# Nanobody mutations against a DUF3310 domain-containing protein

The target was a DUF3310 domain-containing protein from Pseudomonadota.

Target sequence: MTDDYDPIERPRHYCHRGGIEPFEFIQSNGLGFAAGNVIKYIIRYEEKGGVVDLEKARWYLDRLIDEEISG

Starting nanobody, numbered sequentially along the chain: QVQLQESGGGLVQAGGSLRLSCAASGNISSINAMGWYRQAPGKERELVASIDVFGETDYADSVKGRFTISRDNAKNTVYLQMNSLKPEDTAVYYCAALDVIIGYFDENLGGGYSYWGQGTQVTVSS

Predicted complex (target, then binder):
């Protein structure tokens, strides 16, 4: 996977372009709202919400677990 | 199956205040976001305010600073405090709720809301 070539003018945001954009991954795999948000917050937490984002991911994952148990 | 019951609409003079309530009942364990949309005659339904289970809020630019959304999780109720009302706020206000199990992923689209109330009329006279 080639990194972006933003040599000087657009460093930080552009430097995260080495992987697949989270929305594209979620949509291409047909993930629903809960599963998509698990992925979103797992990808995001180191740069933004930290533990709070992990707790959000856990909340969505728990909803999926509860659905599997009751379903 | 979640049911949403709105209340608190009515007629008010410009500059006045109203507080809308929306109580959710039924199988609500997978409800995340709840919020308010409004639709004026001849216009499309638009987001007014939303609040999720984490307490994060979003507001239409036209209501920022005047409206405040809040949530009472013990009562499964959201409130919209509407201050400094203008004639342009006249519309039917609909409560909506997003179910994270049956909803689809689109962080920018209001079309993910699964349940809707019947609507309550807010009329602001000049």
């Amino acid at each position: 996977m080639t990194d972006d070539y933003d040599p000087i003018e657009r460093p930080r945001h552009y430097c995260h372009r080495g992987g697949i954009e989270p929305f594209e991954f979620i949509q291409s795999n047909g993930l629903g709202f809960a599963a998509g948000n698990v992925i979103k917050y797992i990808i995001r937490y180191e740069e933004k919400g930290g533990v709070v984002d992990l707790e959000k991911a856990r909340w969505y994952l728990d909803r999926l677990i509860d659905e599997e148990i009751s379903g | 199956q979640v049911q949403l019951q709105e209340s608190g609409g009515g007629l008010v003079q410009a500059g006045g205040s109203l507080r809308l309530s929306c109580a959710a009942s039924g199988n609500i364990s997978s409800i995340n976001a709840m919020g308010w949309y409004r639709q004026a005659p001849g216009k499309e339904r638009e987001l007014v305010a939303s609040i999720d289970v984490f307490g994060e809020t979003d507001y239409a630019d036209s209501v920022k600073g005047r409206f405040t959304i809040s949530r009472d999780n013990a009562k499964n109720t959201v409130y919209l405090q509407m201050n400094s009302l203008k004639p342009e706020d006249t519309a039917v206000y609909y409560c909506a709720a997003l179910d994270v199990i049956i909803g689809y992923f689109d962080e920018n689209l209001g079309g993910g809301y699964s349940y809707w109330g019947q609507g309550t009329q807010v009329t602001v006279s000049s």

Binding was never measured, and every structure and outcome here was computed.

## Mutant 1

F54H/L98Y/V100K/Y104F: a far worse binder, by prediction, than the starting design, which remained the incumbent. The binder's Val100 had sat against target Phe33, Ala34, Trp59, Tyr60 and Arg63, and its Phe54 against target Lys56, Trp59 and Tyr60. Lysine plausibly suited that largely aromatic patch poorly, but the mutant could not be placed reliably, and no single mutation could be blamed.

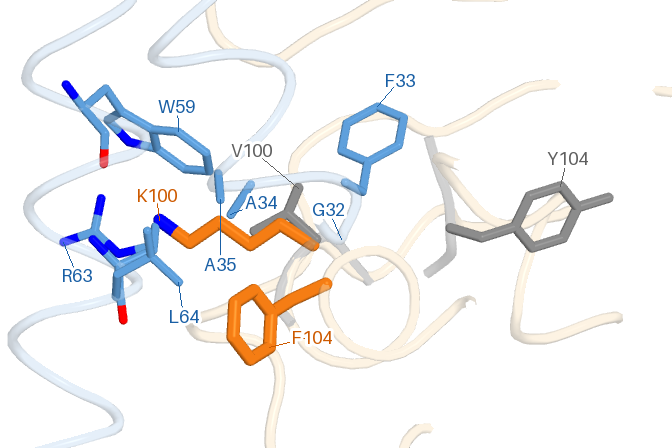
V100K and Y104F overlaid on the earlier pose near target Phe33 and Trp59, with old side chains gray, new ones orange and target residues blue. Each close-up shows one of several predicted models, with close polar atoms joined by dashes; the discussion ignores those that don't recur across predictions.

## Mutant 2

With S29W/V53T/E56D/F105S in place, the binder was predicted to fall far short of the incumbent, and its pose was uncertain. Binder Phe105 had covered target Phe23, Ile26, Gly36, Asn37 and Lys40, a surface too broad for serine. Shortening binder Glu56 may also have strained its salt bridge to target Lys56, while threonine put a hydroxyl where binder Val53 had met target Trp59.

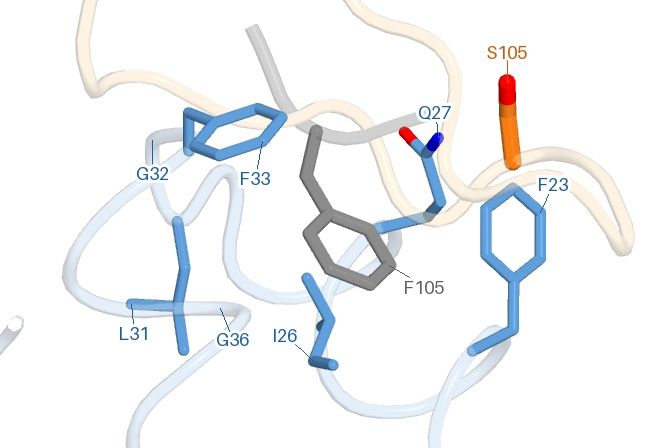
F105S overlaid on the earlier pose near target Phe23, Ile26 and Phe33.

## Mutant 3

With L98Y/I101A/Y104F/F105W, the modelled complex seemed more loosely bound. Binder Ile101 had lain against target Arg63, Leu64 and Glu67, and binder Leu98 against target Phe33. Alanine offered less packing surface, while the larger rings at 98 and 105 may have been hard to accommodate. No dependable pose emerged to check either idea.

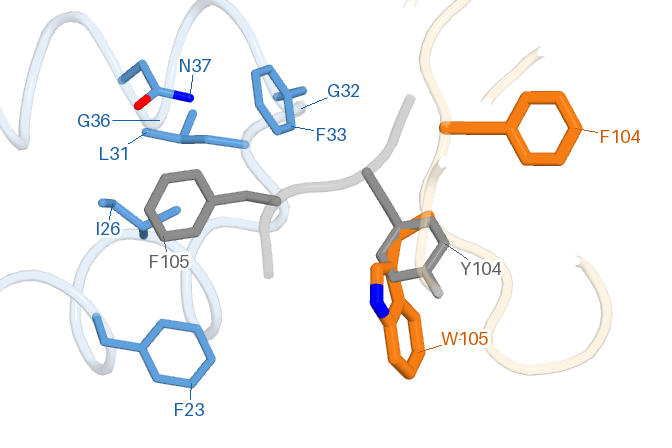
F105W and Y104F overlaid on the earlier pose near target Phe23, Ile26 and Phe33.

## Mutant 4

According to the prediction, I31Y/F54H/E56D/V100A made the binder much worse at holding the target. Binder Ile31 had only grazed target Trp59, but the other mutations shrank side chains with substantial contacts. Alanine at 100 and the more polar histidine at 54 could both have weakened packing on target Trp59 and Tyr60, though the geometry was too uncertain to tell.

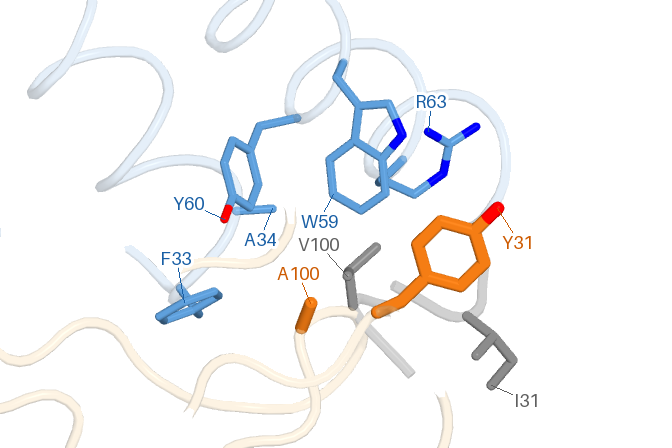
V100A and I31Y near target Phe33, Trp59 and Tyr60.

## Mutant 5

S30R/Y104R/E107P produced tighter predicted binding, and this mutant became the incumbent. Binder Ser30 had only brushed target Arg63, whereas the long, positive Arg30 formed a salt bridge with target Glu67. Binder Pro107 rested on target Phe23, where glutamate had made no lasting contact, and position 104 stayed marginal to target Phe33. Either new contact could have contributed.

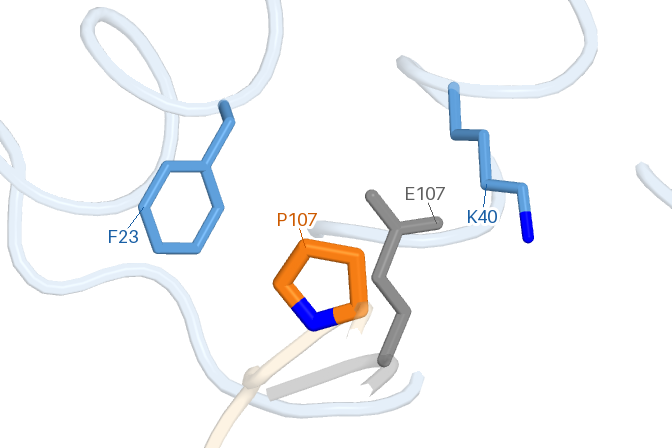
E107P near target Phe23 and Lys40.

## Mutant 6

G110V: essentially no change in predicted binding. Neither glycine nor valine at this CDR3 position held a contact with the target, so the added hydrophobic surface apparently had nothing to pack against. The incumbent kept Gly110.

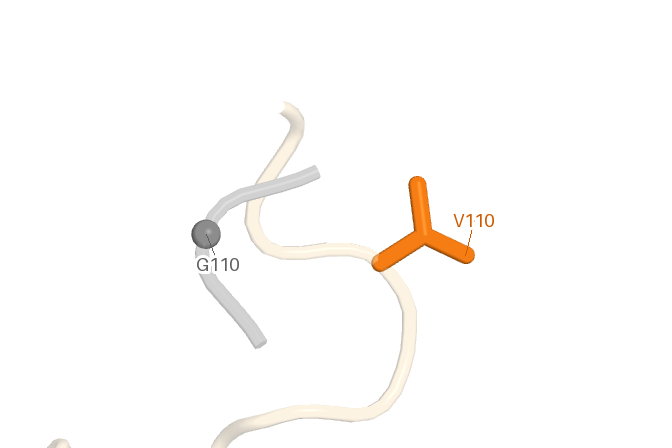
G110V with the old binder overlaid on the new pose and no target residue near enough to draw.

## Mutant 7

With R30K/V53I/L98A/G110N in place, the binder was predicted to underperform the incumbent badly. Lysine kept the charge that had paired with target Glu67, though with less reach. Alanine removed most of the side chain that had met target Phe33, and isoleucine added bulk beside target Trp59. Without a trustworthy pose, these effects could not be separated.

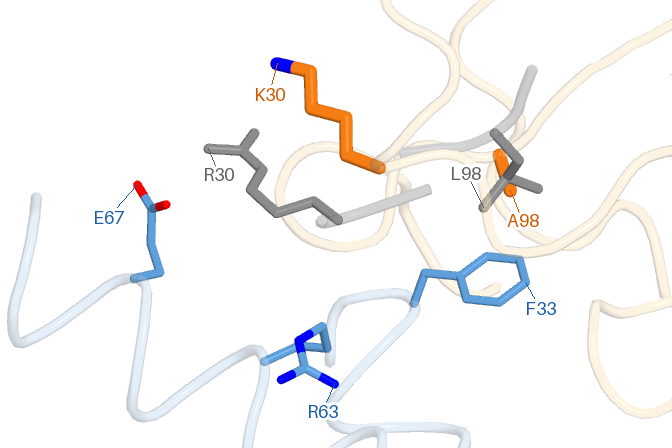
R30K and L98A near target Phe33, Arg63 and Glu67.

## Mutant 8

With L98V/P107I/G110W, the predicted complex seemed less tightly bound. Binder Val98 still packed against target Phe33, and Trp110 found no partner. Binder Ile107 gave up proline's contact with target Phe23 and only skimmed target Gln27. That loss, or the loss of proline's rigidity, may have outweighed new packing between binder Asn32 and target Tyr60.

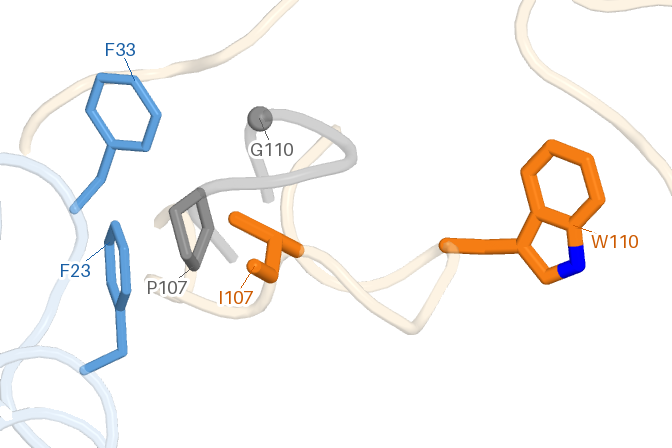
P107I and G110W near target Phe23 and Phe33.

## Mutant 9

The prediction was that R30G left the binder worse at holding the target. The salt bridge to target Glu67 disappeared, and glycine made only glancing contact with target Trp59 and Arg63. This single mutation showed that binder Arg30 mattered in the model, probably through its charge pairing.

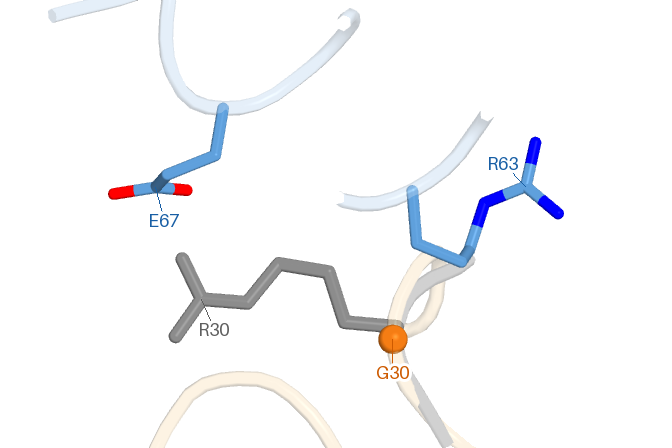
R30G near target Arg63 and Glu67.

## Mutant 10

R30W/V53W/I101N gave much weaker predicted binding and no reliable pose. Tryptophan at 30 could not replace the ionic bond to target Glu67, and at 53 it may have crowded target Trp59. Asparagine put a polar amide where binder Ile101 had packed on target Leu64.

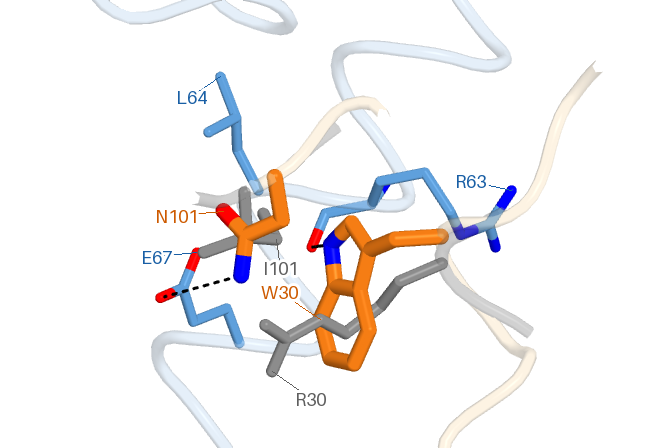
R30W and I101N near target Arg63, Leu64 and Glu67.

## Mutant 11

N32D: a better predicted binder, and the new incumbent. Binder Asp32, in CDR1, kept asparagine's packing on target Trp59 and hydrogen bond to target Tyr60, and it also packed against target Phe33 and Tyr60. A carboxylate is a strong hydrogen-bond acceptor, which may explain the gain from so small a change in shape. The improvement came even though binder Pro107 lost its packing on target Phe23.

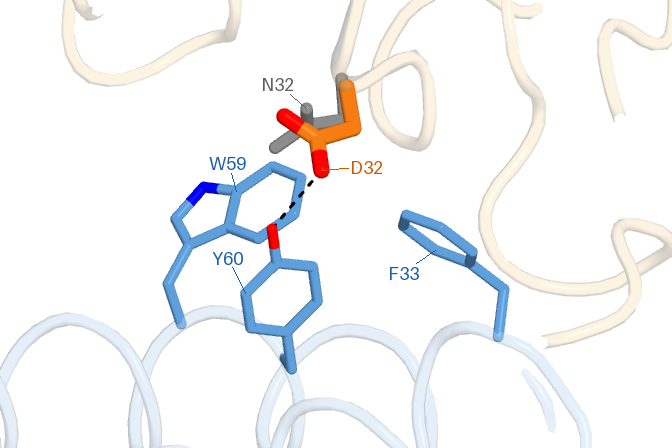
N32D near target Phe33, Trp59 and Tyr60.

## Mutant 12

With S29L/R30E/R104D/F105Y in place, the modelled binder trailed the incumbent by a wide margin and adopted a different pose. Binder Glu30 paired with target Arg63 instead of Glu67 and lay against target Phe33, while binder Leu29 and Asp104 held no contacts. Binder Tyr105 left the hydrophobic site around target Phe23 and Ile26 and merely grazed Gln27. The replacement salt bridge evidently did not compensate.

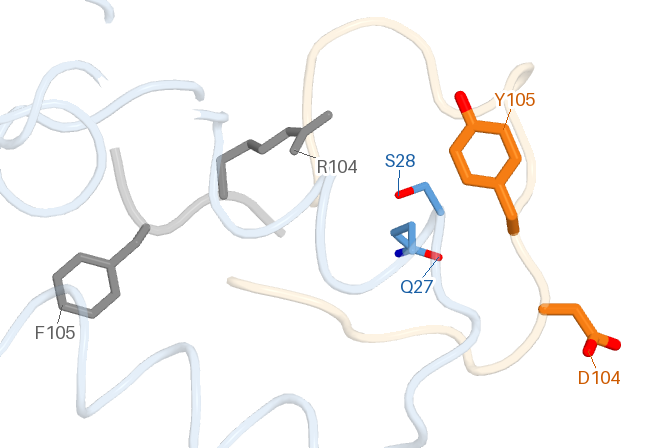
F105Y and R104D near target Gln27 and Ser28, with the old binder overlaid on the new pose.

## Mutant 13

With I31L/I101K/F105L, the computed complex seemed far more loosely bound. Binder Leu31 stayed peripheral, and Lys101 gained a salt bridge to target Glu67 but lost isoleucine's packing on Arg63 and Leu64. Binder Leu105 no longer reached target Asn37. Elsewhere, binder Asp32 lost target Trp59, and binder Val100 lost both its packing and its backbone hydrogen bond with target Ala34, suggesting that the whole interface had loosened.

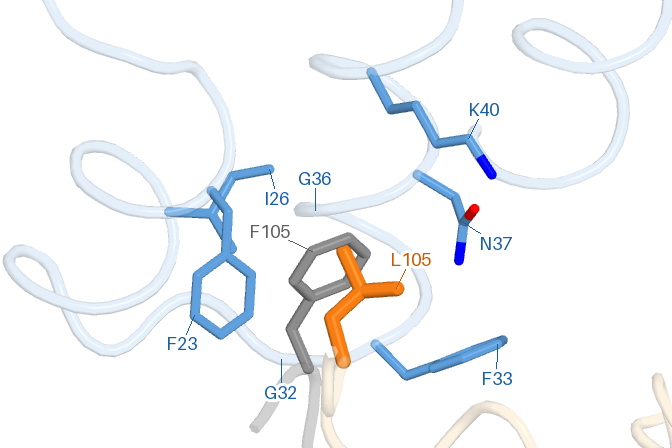
F105L near target Phe23, Ile26, Phe33 and Asn37.

## Mutant 14

According to the prediction, D52N made the binder no better or worse at holding the target. This CDR2 position had no persistent target contact with either side chain, so removing its charge apparently mattered little. The incumbent stood.

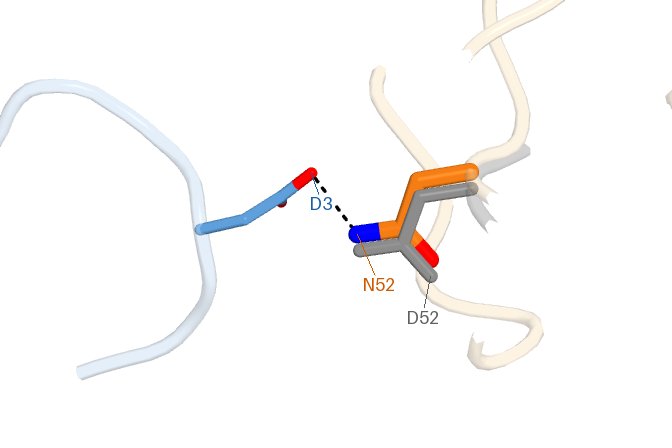
D52N with target Asp3.

## Mutant 15

D106L left predicted binding about the same and was not kept. Binder Asp106 had brushed target Gln27, and leucine touched Gln27 and Phe23 just as lightly. Binder Pro107 regained its packing on target Phe23, so that contact seemed to count for little by itself.

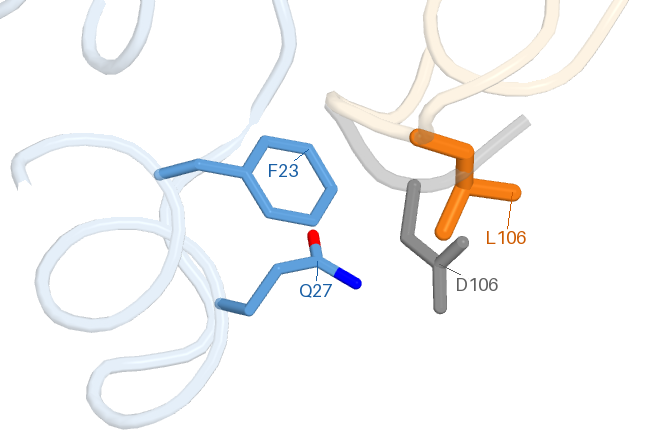
D106L near target Phe23 and Gln27.

## Mutant 16

I31K/L98V/F105V/D106S: a much poorer binder in the prediction. Binder Lys31 lost its light touch on target Trp59, Ser106 only grazed target Phe23, and Val98 kept target Phe33. Like leucine before it, binder Val105 fell short of target Asn37. Packing also vanished between binder Asp32, Val100 and Ile101 and target Trp59, Ala34 and Leu64, respectively. A smaller residue at 105 may have unsettled the loop, though it was never tested alone.

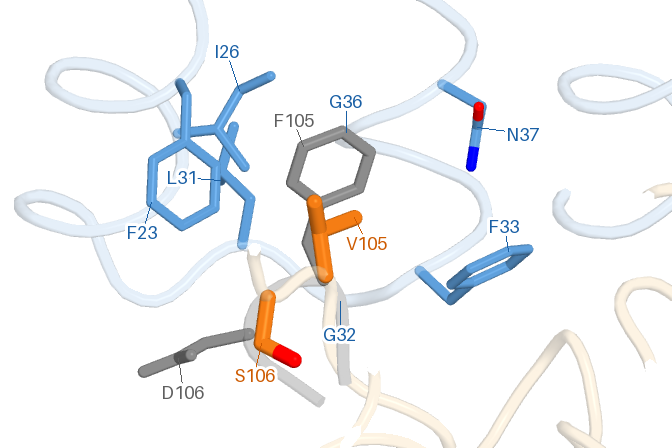
F105V and D106S near target Phe23, Ile26 and Asn37.

## Mutant 17

With I28T/D52N/G103S/G112D in place, the binder was predicted to outperform the incumbent, and replaced it. Binder Ser103 kept glycine's backbone hydrogen bond with target Phe33 and added packing against that residue, while binder Pro107 returned to target Phe23. Binder Thr28, Asn52 and Asp112 made no stable contacts, and D52N alone had been neutral. G103S was thus a plausible contributor, but it was not isolated.

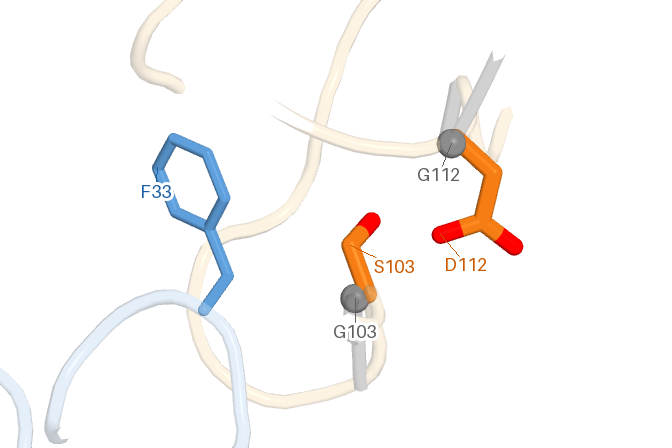
G103S and G112D with target Phe33.

## Mutant 18

With V100L, the modelled complex seemed more loosely bound, and Val100 was retained. Leucine preserved the backbone hydrogen bond to target Ala34 but lost packing on Ala34 and Tyr60. Binder Asp32 also lost target Trp59, and binder Ile101 lost its packing on target Arg63 and Leu64. The longer side chain probably fitted this site poorly and displaced its neighbors.

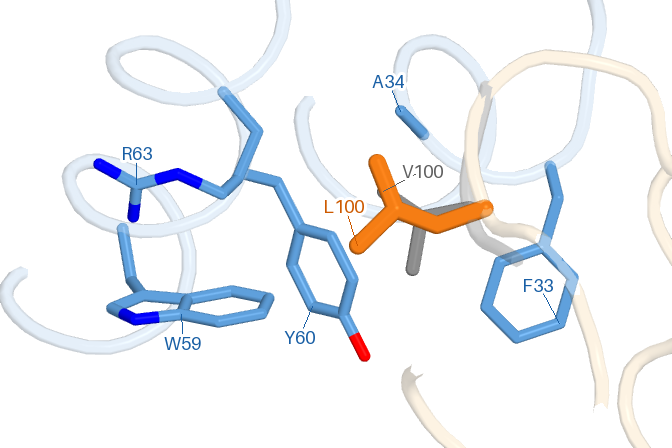
V100L near target Phe33, Ala34, Trp59, Tyr60 and Arg63.

## The final design

Mutant 17 was the best overall, carrying I28T/S30R/N32D/D52N/G103S/Y104R/E107P/G112D. It was predicted to bind far better than the starting design, with moderate confidence in the interface.

Final sequence: QVQLQESGGGLVQAGGSLRLSCAASGNTSRIDAMGWYRQAPGKERELVASINVFGETDYADSVKGRFTISRDNAKNTVYLQMNSLKPEDTAVYYCAALDVIISRFDPNLGGDYSYWGQGTQVTVSS

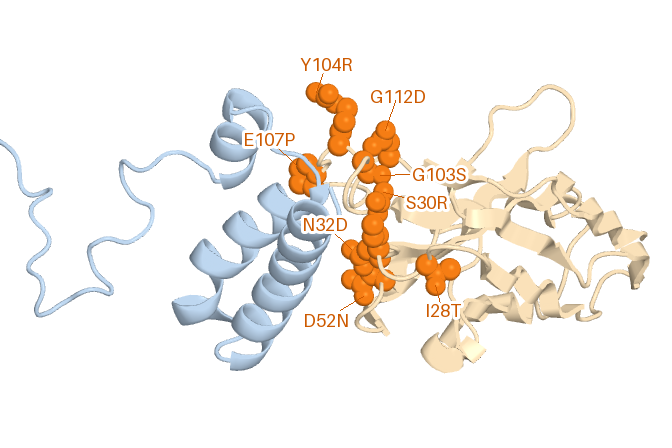
The final complex, with the target pale blue, the binder pale orange and side chains that differ from the start as orange spheres.

## What the target wanted from a binder

The predictions favored a closely fitted, hydrophobic CDR3. Binder position 100 suited compact valine against target Phe33, Ala34, Trp59, Tyr60 and Arg63, where even leucine did worse. Mutants that replaced binder Phe105, which covered the site around target Phe23 and Ile26, or Ile101, beside target Leu64, always fared worse. So did those replacing binder Leu98 on target Phe33, or Val53 and Phe54 on target Trp59, although all of these positions were changed only in combination. Binder positions 100 and 103 also made backbone hydrogen bonds to target Ala34 and Phe33, with room for serine at 103.

Around that core, the predictions favored binder Arg30 opposite target Glu67 and binder Asp32 bonded to target Tyr60, each supported by a single mutation. Binder Glu56 opposite target Lys56 was retained throughout. The changes to avoid were resizing the core side chains or trading their packing for charge, and lone mutations at binder positions 52, 106 and 110 brought no predicted gain.